Editing a nanobody against NADH:ubiquinone oxidoreductase intermediate-associated protein 30 domain-containing protein

The surface our nanobody covers is a patch of strands, bordered by loops and a short helix, where greasy and polar side chains lie side by side. It belongs to an NADH:ubiquinone oxidoreductase intermediate-associated protein 30 domain-containing protein from Gammaproteobacteria. Every structure and binding outcome here is computed, not measured.

Here is the target, possibly one domain of the full protein: MAILTFSSASFGGGLSPLIDDFSDATNNNLGIPRQFLNDTLAGGSTTTAQEVVQGIITAKGEIIPPRGQPGWASMILPLDSQSLPKDASAFEGVRLLIKINSGSMSISANSTEITNFDYHAAPIAVAADGKFHEVKIPFAAMKRAWSEQSPLNTKTINSLSIVAFGLQKSAFDFALDEVSFY

And here is the starting nanobody: QVQLVESGGGLVQAGGSLRLSCAASGFTDNNYVMAWFRRAPGKEREFVAAILWWINRTYYTDSVKGRFTISRDHAKNTVSLQMNSLRPEDTAVYYCARLEVNTGGSVTNKYDYWGQGTRVTVSA

Computed backbone of the complex, before any changes:
Amino acid sequence: MAILTFSSASFGGGLSPLIDDFSDATNNNLGIPRQFLNDTLAGGSTTTAQEVVQGIITAKGEIIPPRGQPGWASMILPLDSQSLPKDASAFEGVRLLIKINSGSMSISANSTEITNFDYHAAPIAVAADGKFHEVKIPFAAMKRAWSEQSPLNTKTINSLSIVAFGLQKSAFDFALDEVSFY
Amino acid sequence: QVQLVESGGGLVQAGGSLRLSCAASGFTDNNYVMAWFRRAPGKEREFVAAILWWINRTYYTDSVKGRFTISRDHAKNTVSLQMNSLRPEDTAVYYCARLEVNTGGSVTNKYDYWGQGTRVTVSA
Repeated sequence: MAILTFSSASFGGGLSPLIDDFSDATNNNLGIPRQFLNDTLAGGSTTTAQEVVQGIITAKGEIIPPRGQPGWASMILPLDSQSLPKDASAFEGVRLLIKINSGSMSISANSTEITNFDYHAAPIAVAADGKFHEVKIPFAAMKRAWSEQSPLNTKTINSLSIVAFGLQKSAFDFALDEVSFY
Repeated sequence: QVQLVESGGGLVQAGGSLRLSCAASGFTDNNYVMAWFRRAPGKEREFVAAILWWINRTYYTDSVKGRFTISRDHAKNTVSLQMNSLRPEDTAVYYCARLEVNTGGSVTNKYDYWGQGTRVTVSA
């Protein structure tokens, strides 16, 4: 039988809801290392330090934008070790257990169909009260910032990005206890 | 060991196009960023464009957005810079560079490997 007997089971069976509970110091729950980048790759001066302790990742630093551009610091959670597209269409969005002590944050779902840097993203808004909050961000709420809008194709996602950003020098400090689909 | 070799530089009139290529060898994984930098006469080296090798995420300096396109070819292990609508101020030696993505600790995005450069001259 050709794989093309597309009962949808093969795609749904390959991607479970849990992405990262931070139980491993290096790898997400799919066994793939987390990746950390910031605007220094493009000439900025943003600093980032991160640490996993007892199932919680903390990330903090200072956004120091390059001249005339936003500054940013990113944690990337890959969904495939070879960056192949994964089918997340069984889920409505991304669930975070997150604490934001300072900074502006967003999440993006990175589709292999997007060929520029303007992925579908949404802000992460929680009270800065020293507590973890459950935040559910639907895929439908994720928008491109300045490119022509198109719906996010949730059958083609290969990673998520959790990003601290700023237009001026500012501190960021956040912690995550869990990232999952819902 | 990692080696980066640029090609495709030359002389072109303003408004013209060039395509730079960077051949990479000695790589054993996919967790890196490939970038182009340039150094104009009498100036410090500056960032031009970058691409995350394992995903198609790109970054550009403002002065080249809409004119330059960075791309990758996994089969040929190359990164390219398509440069359109060239201006005299794009005149520089262009360098290919690579950094390894941080997976822990303090994040220091330092480019550890550099090519020898390829010269681009844009005449008025």

Numbering runs sequentially along each chain, with no antibody scheme. At the start, the binder's CDR3 loop lies along target residues P33 to L41 and reaches T48. Its CDR2 loop meets target residues including L37, W72, S83 and Y119, and its framework touches the target's A42 and Q69.

We begin with Y to K at position 59 and L to N at position 99, and this mutant is predicted to bind far worse. The binder's Y59, in CDR2, rests on the target's L41 and W72, and L99, in CDR3, also meets L41. The mutant cannot be placed reliably, perhaps because polar side chains cover that greasy patch poorly. We keep the starting design.

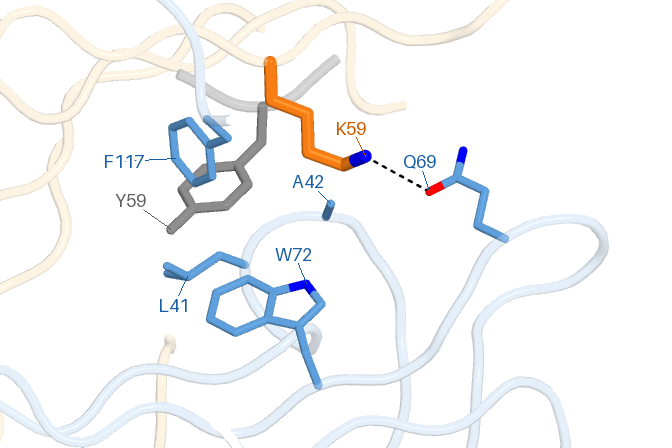
Y to K at position 59, with the old side chain gray, the new one orange, and target residues including L41 and W72 blue. Throughout, dashed lines are the polar contacts of just the one model drawn; the discussion ignores those that don't recur across predictions.

Now take three CDR3 edits: V to I at position 101, S to D at position 106 and N to L at position 109. The prediction is better binding, so we carry all three forward. Position 101 still sits against the target's Q35 and L37, and 106 remains peripheral. L109 gives up a hydrogen bond to the backbone of target N38 and lies against L37 and N38, where a greasy side chain plausibly suits. Elsewhere, the binder's N102 loses its backbone bond to target F36, while binder R57, T58 and K65 engage target N110, N116 and F117, respectively. No single edit can claim the credit.

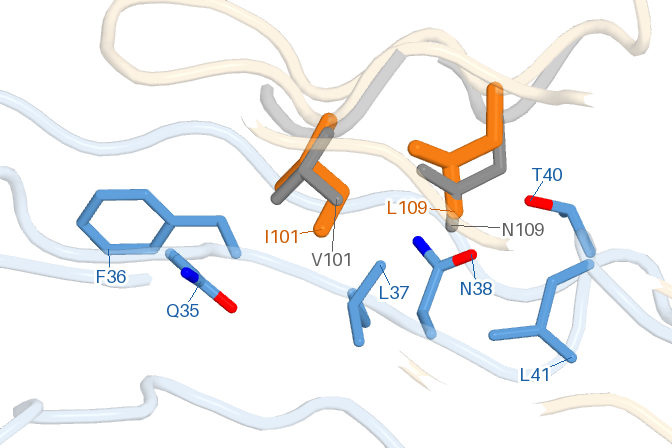
N to L at position 109 and V to I at position 101, beside target Q35, L37 and N38.

With R to Q at position 57, I to S at position 101 and T to Q at position 103, the nanobody is predicted to bind worse than the best design so far. Its Q57 keeps arginine's hydrogen bond to target N110 but loses the one to S108. The small serine leaves target L37 and only grazes Q35, and binder Q103 lets go of target P33. Any of these losses could matter.

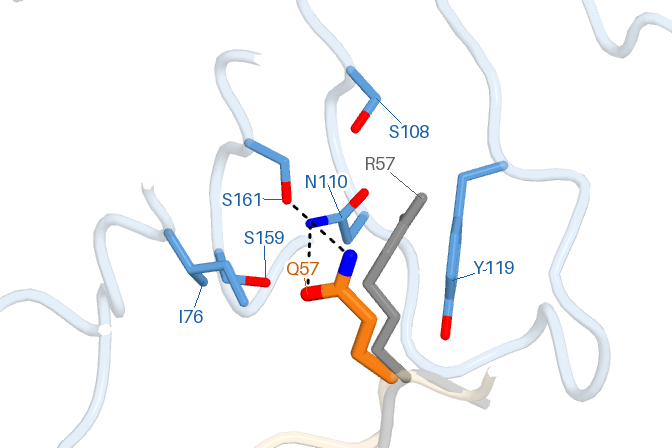
R to Q at position 57, near target S108, N110 and Y119.

What about D to Y at position 106 with V to N at position 107? This pair is predicted to bind far worse. Position 106 hardly meets the target either way. The binder's V107, however, nestles against target F36 and T48 and pairs its backbone with T48, whereas asparagine merely brushes them. Losing that hydrophobic anchor is the likelier cause.

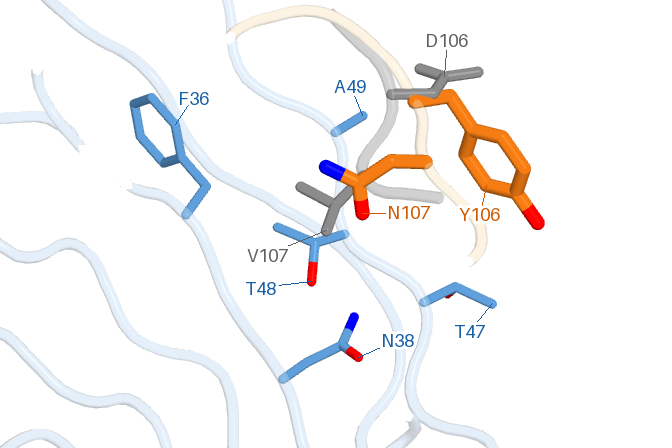
V to N at position 107 and D to Y at position 106, beside target F36, T48 and A49.

Next come N to D at position 56 and Y to N at position 111, and predicted binding is much worse. Beforehand, the binder's N56 bonds through its backbone to target Y119, while Y111 covers target L41 and hydrogen bonds to its backbone. The mutant has no dependable placement, so we can only suspect the lost ring, the new charge, or both.

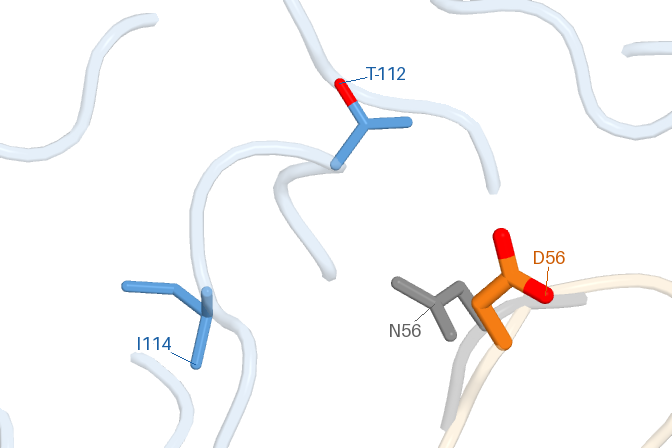
N to D at position 56, overlaid on the earlier design's pose, near target T112 and I114.

In CDR2, W to L at position 54 and N to G at position 56 give a mutant predicted to bind better, and both edits stay. The backbone bonds from these positions to target S83 and Y119 survive, and leucine adds packing against the target's P78, S81 and S83. The binder's R72 also gains a hydrogen bond to S83. Leucine may fit this loop more easily than tryptophan, and glycine may relax the binder's turn.

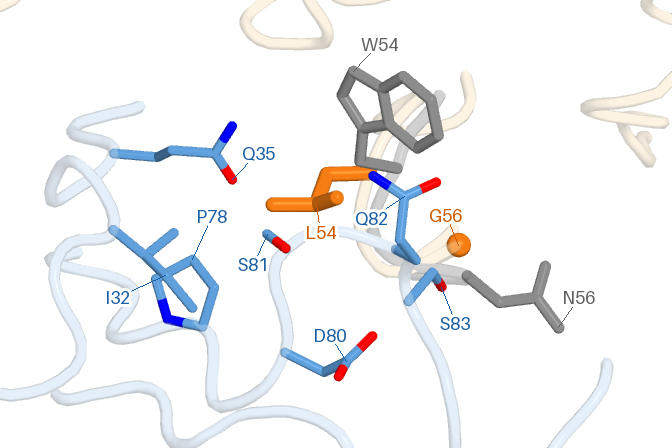
W to L at position 54 and N to G at position 56, with target P78, S81 and S83.

Combine G to V at position 104 with L to F at position 109, and the design is predicted to bind worse. Position 104 skims target Q50 as before. Phenylalanine reaches further than leucine, onto target T40 and L41, but binder G105 loses its backbone bond to Q50, and T103 leaves target T26. The added bulk may unsettle CDR3.

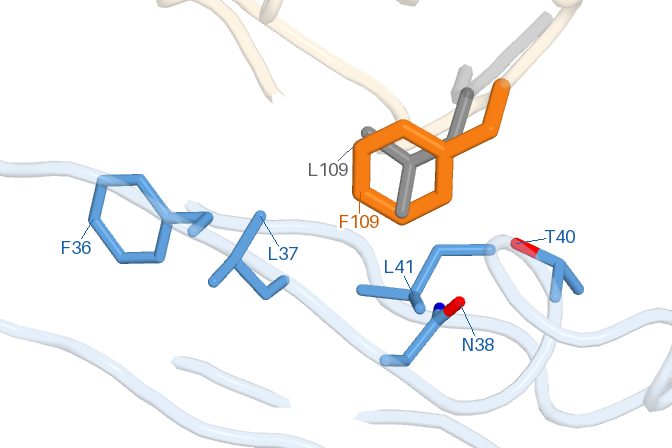
L to F at position 109, among target L37, N38, T40 and L41.

For R to H at position 57 with T to R at position 58, predicted binding is about the same. Histidine holds on to target N110 and Y119 but not S108, and the hydrogen bond from position 58 moves from the backbone of target N116 to that of T115. Binder Y60 also leaves target F117. Gains and losses seem to cancel, and we adopt neither edit.

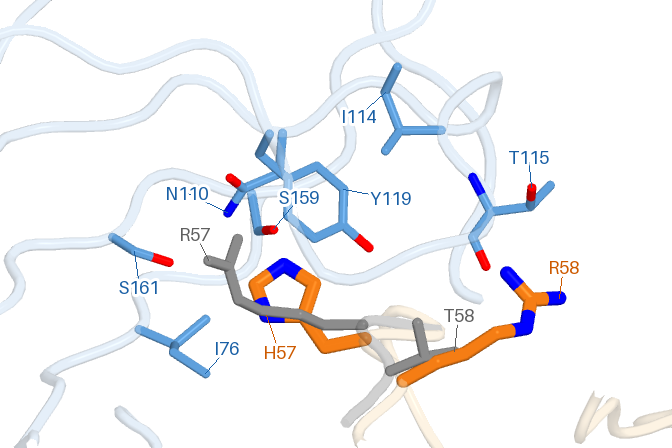
R to H at position 57 and T to R at position 58, near target N110, T115 and Y119.

The mutant with I to Y at position 55 and G to H at position 105 is predicted to bind about as well as the best design so far. Tyrosine trades packing on target I76, N158 and S159 for Q35, S83 and a hydrogen bond to the backbone of D80, while histidine picks up target E51. Both positions keep their backbone bonds, to target N158 and Q50, which may explain the tolerance. Neither edit is kept.

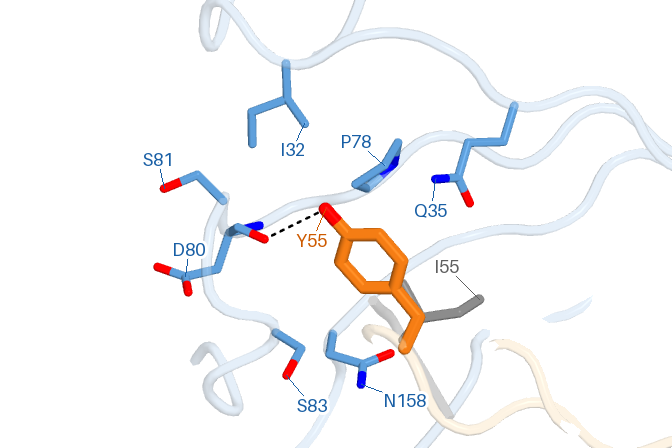
I to Y at position 55, beside target Q35, P78, D80 and N158.

Try I to T at position 55, G to T at position 104 and L to Q at position 109, and we get far worse predicted binding. The binder's T55 no longer reaches target I76 and P78, and Q109 puts a polar amide against target L37. Binder T104 makes only glancing contact, and neighbouring G105 loses its bond to target Q50. Thinner hydrophobic cover is one reasonable reading.

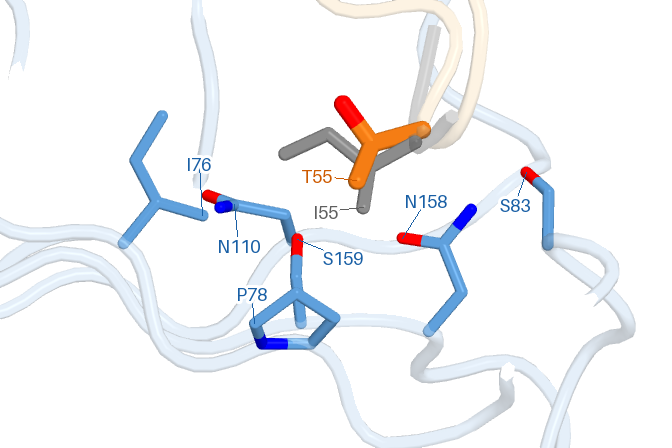
I to T at position 55, near target I76, P78 and S159.

L to V at position 54 and D to Q at position 106 leave predicted binding essentially unchanged. Valine keeps the backbone bond to target S83 without leucine's packing, so that packing appears dispensable. Glutamine, like aspartate, only skirts target T48 and A49. The best design so far stands.

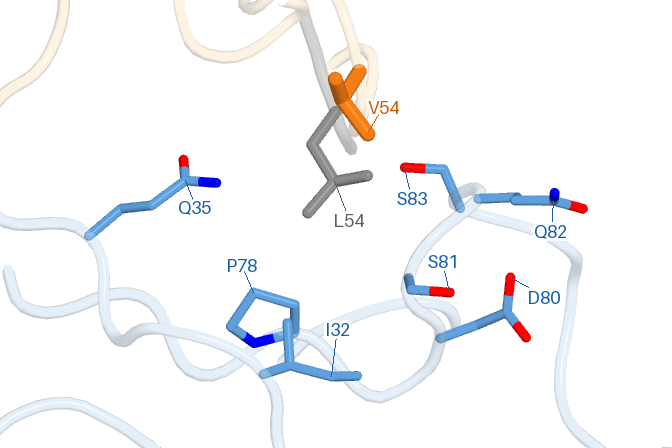
L to V at position 54, beside target P78, S81 and S83.

Now consider L to Y at position 52, G to Y at position 56 and T to D at position 103, together predicted to bind far worse. The binder's Y52 retains target L37 and I76 but loses Q35, and Y56 adds target T112. Binder D103 gives up target T26 and a backbone bond to Q50. The bond from binder I55 to target N158 goes too, suggesting that two new rings crowd CDR2.

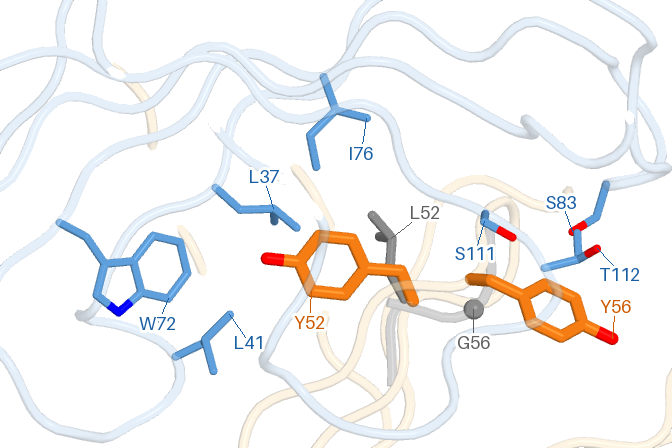
L to Y at position 52 and G to Y at position 56, with target L37, I76 and T112.

A mutant carrying L to H at position 52 and N to S at position 102 is predicted to bind better and becomes the best design so far. Histidine exchanges leucine's packing on target Q35, L37 and I76 for a hydrogen bond to Q35, while binder V33 takes up L37. Position 102, which had no consistent contact, regains its backbone pairing with target F36. The binder's T58 and T61 add hydrogen bonds to target F117 and Q69, although L54 loosens its hold. Well-matched polar contacts may outweigh the lost packing.

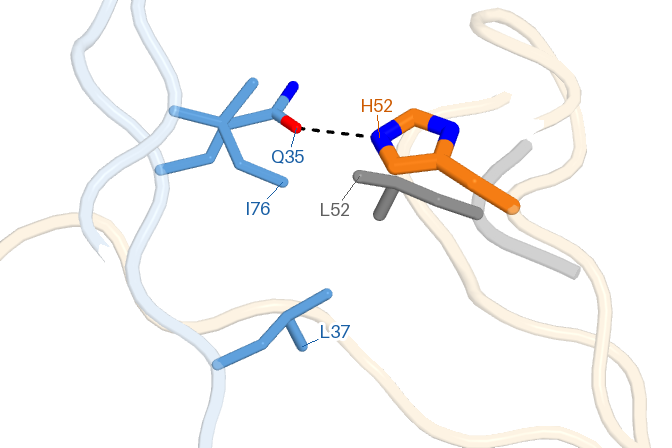
L to H at position 52, beside target Q35, L37 and I76.

With A to V at position 50 and L to H at position 54, predicted binding gets worse. Valine presses on target L41, which alanine hardly reaches, but the binder's F47 and Y59 both lose that leucine. Position 54 stays marginal near target S83. Possibly the valine displaces better partners for L41.

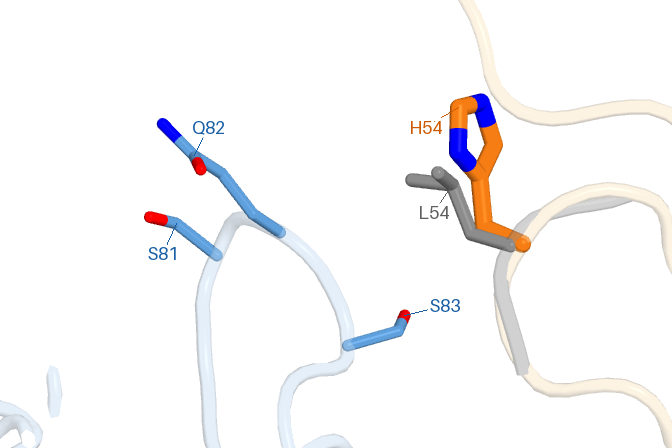
L to H at position 54, near target S81, Q82 and S83.

S to V at position 102 plus D to M at position 106 is predicted to bind far worse. Before these edits, binder S102 pairs with the backbone of target F36, and D106 sits at the rim. No trustworthy complex emerges afterwards, so contacts cannot tell us why.

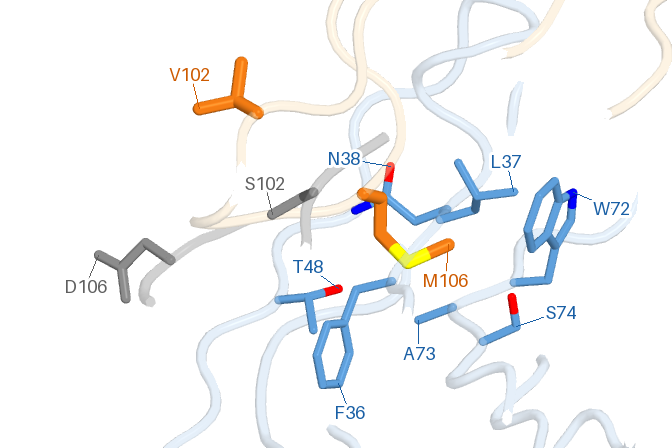
D to M at position 106 and S to V at position 102, overlaid on the earlier design's pose, near target F36 and T48.

The best design overall therefore carries H52, L54, G56, I101, S102, D106 and L109. It is predicted to bind far better than the start, with a confidently modelled interface.

Here is its sequence: QVQLVESGGGLVQAGGSLRLSCAASGFTDNNYVMAWFRRAPGKEREFVAAIHWLIGRTYYTDSVKGRFTISRDHAKNTVSLQMNSLRPEDTAVYYCARLEISTGGDVTLKYDYWGQGTRVTVSA

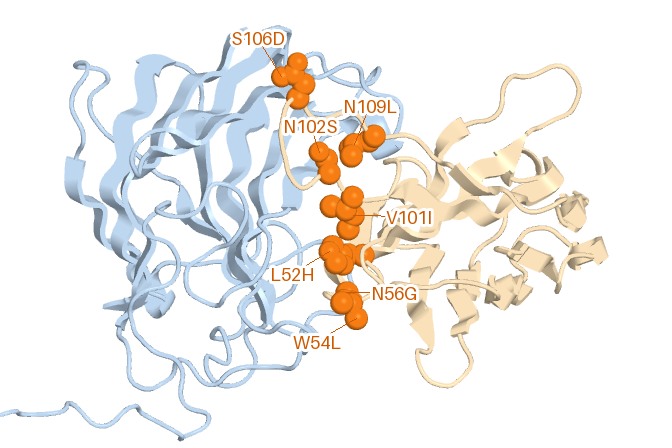
The whole final complex, with the target pale blue, the binder pale orange, and side chains that differ from the start as orange spheres.

So what does this target want? Because the edits came in groups, preferences at single positions are inferences. The predictions favor hydrophobic cover for the target's L41, supplied by binder F47, Y59, L99 and Y111. Along the target's F36 and L37, they favor moderately sized aliphatic side chains: isoleucine at binder position 101, valine at 107 and leucine at 109. They also favor backbone pairing, from binder S102 to target F36 and from binder V107 to target T48.

In CDR2, the predictions favor histidine at 52 to bond with target Q35, a sizeable hydrophobic or aromatic residue at 55, glycine at 56, and arginine or perhaps histidine at 57, facing target N110 and Y119. There is some freedom at the binder's edges, with leucine or valine at 54 and aspartate or glutamine at 106. What the predictions discourage is making the hydrophobic anchors polar, or adding bulk at binder positions 50, 56 and 104, even when the larger side chain gains a contact of its own.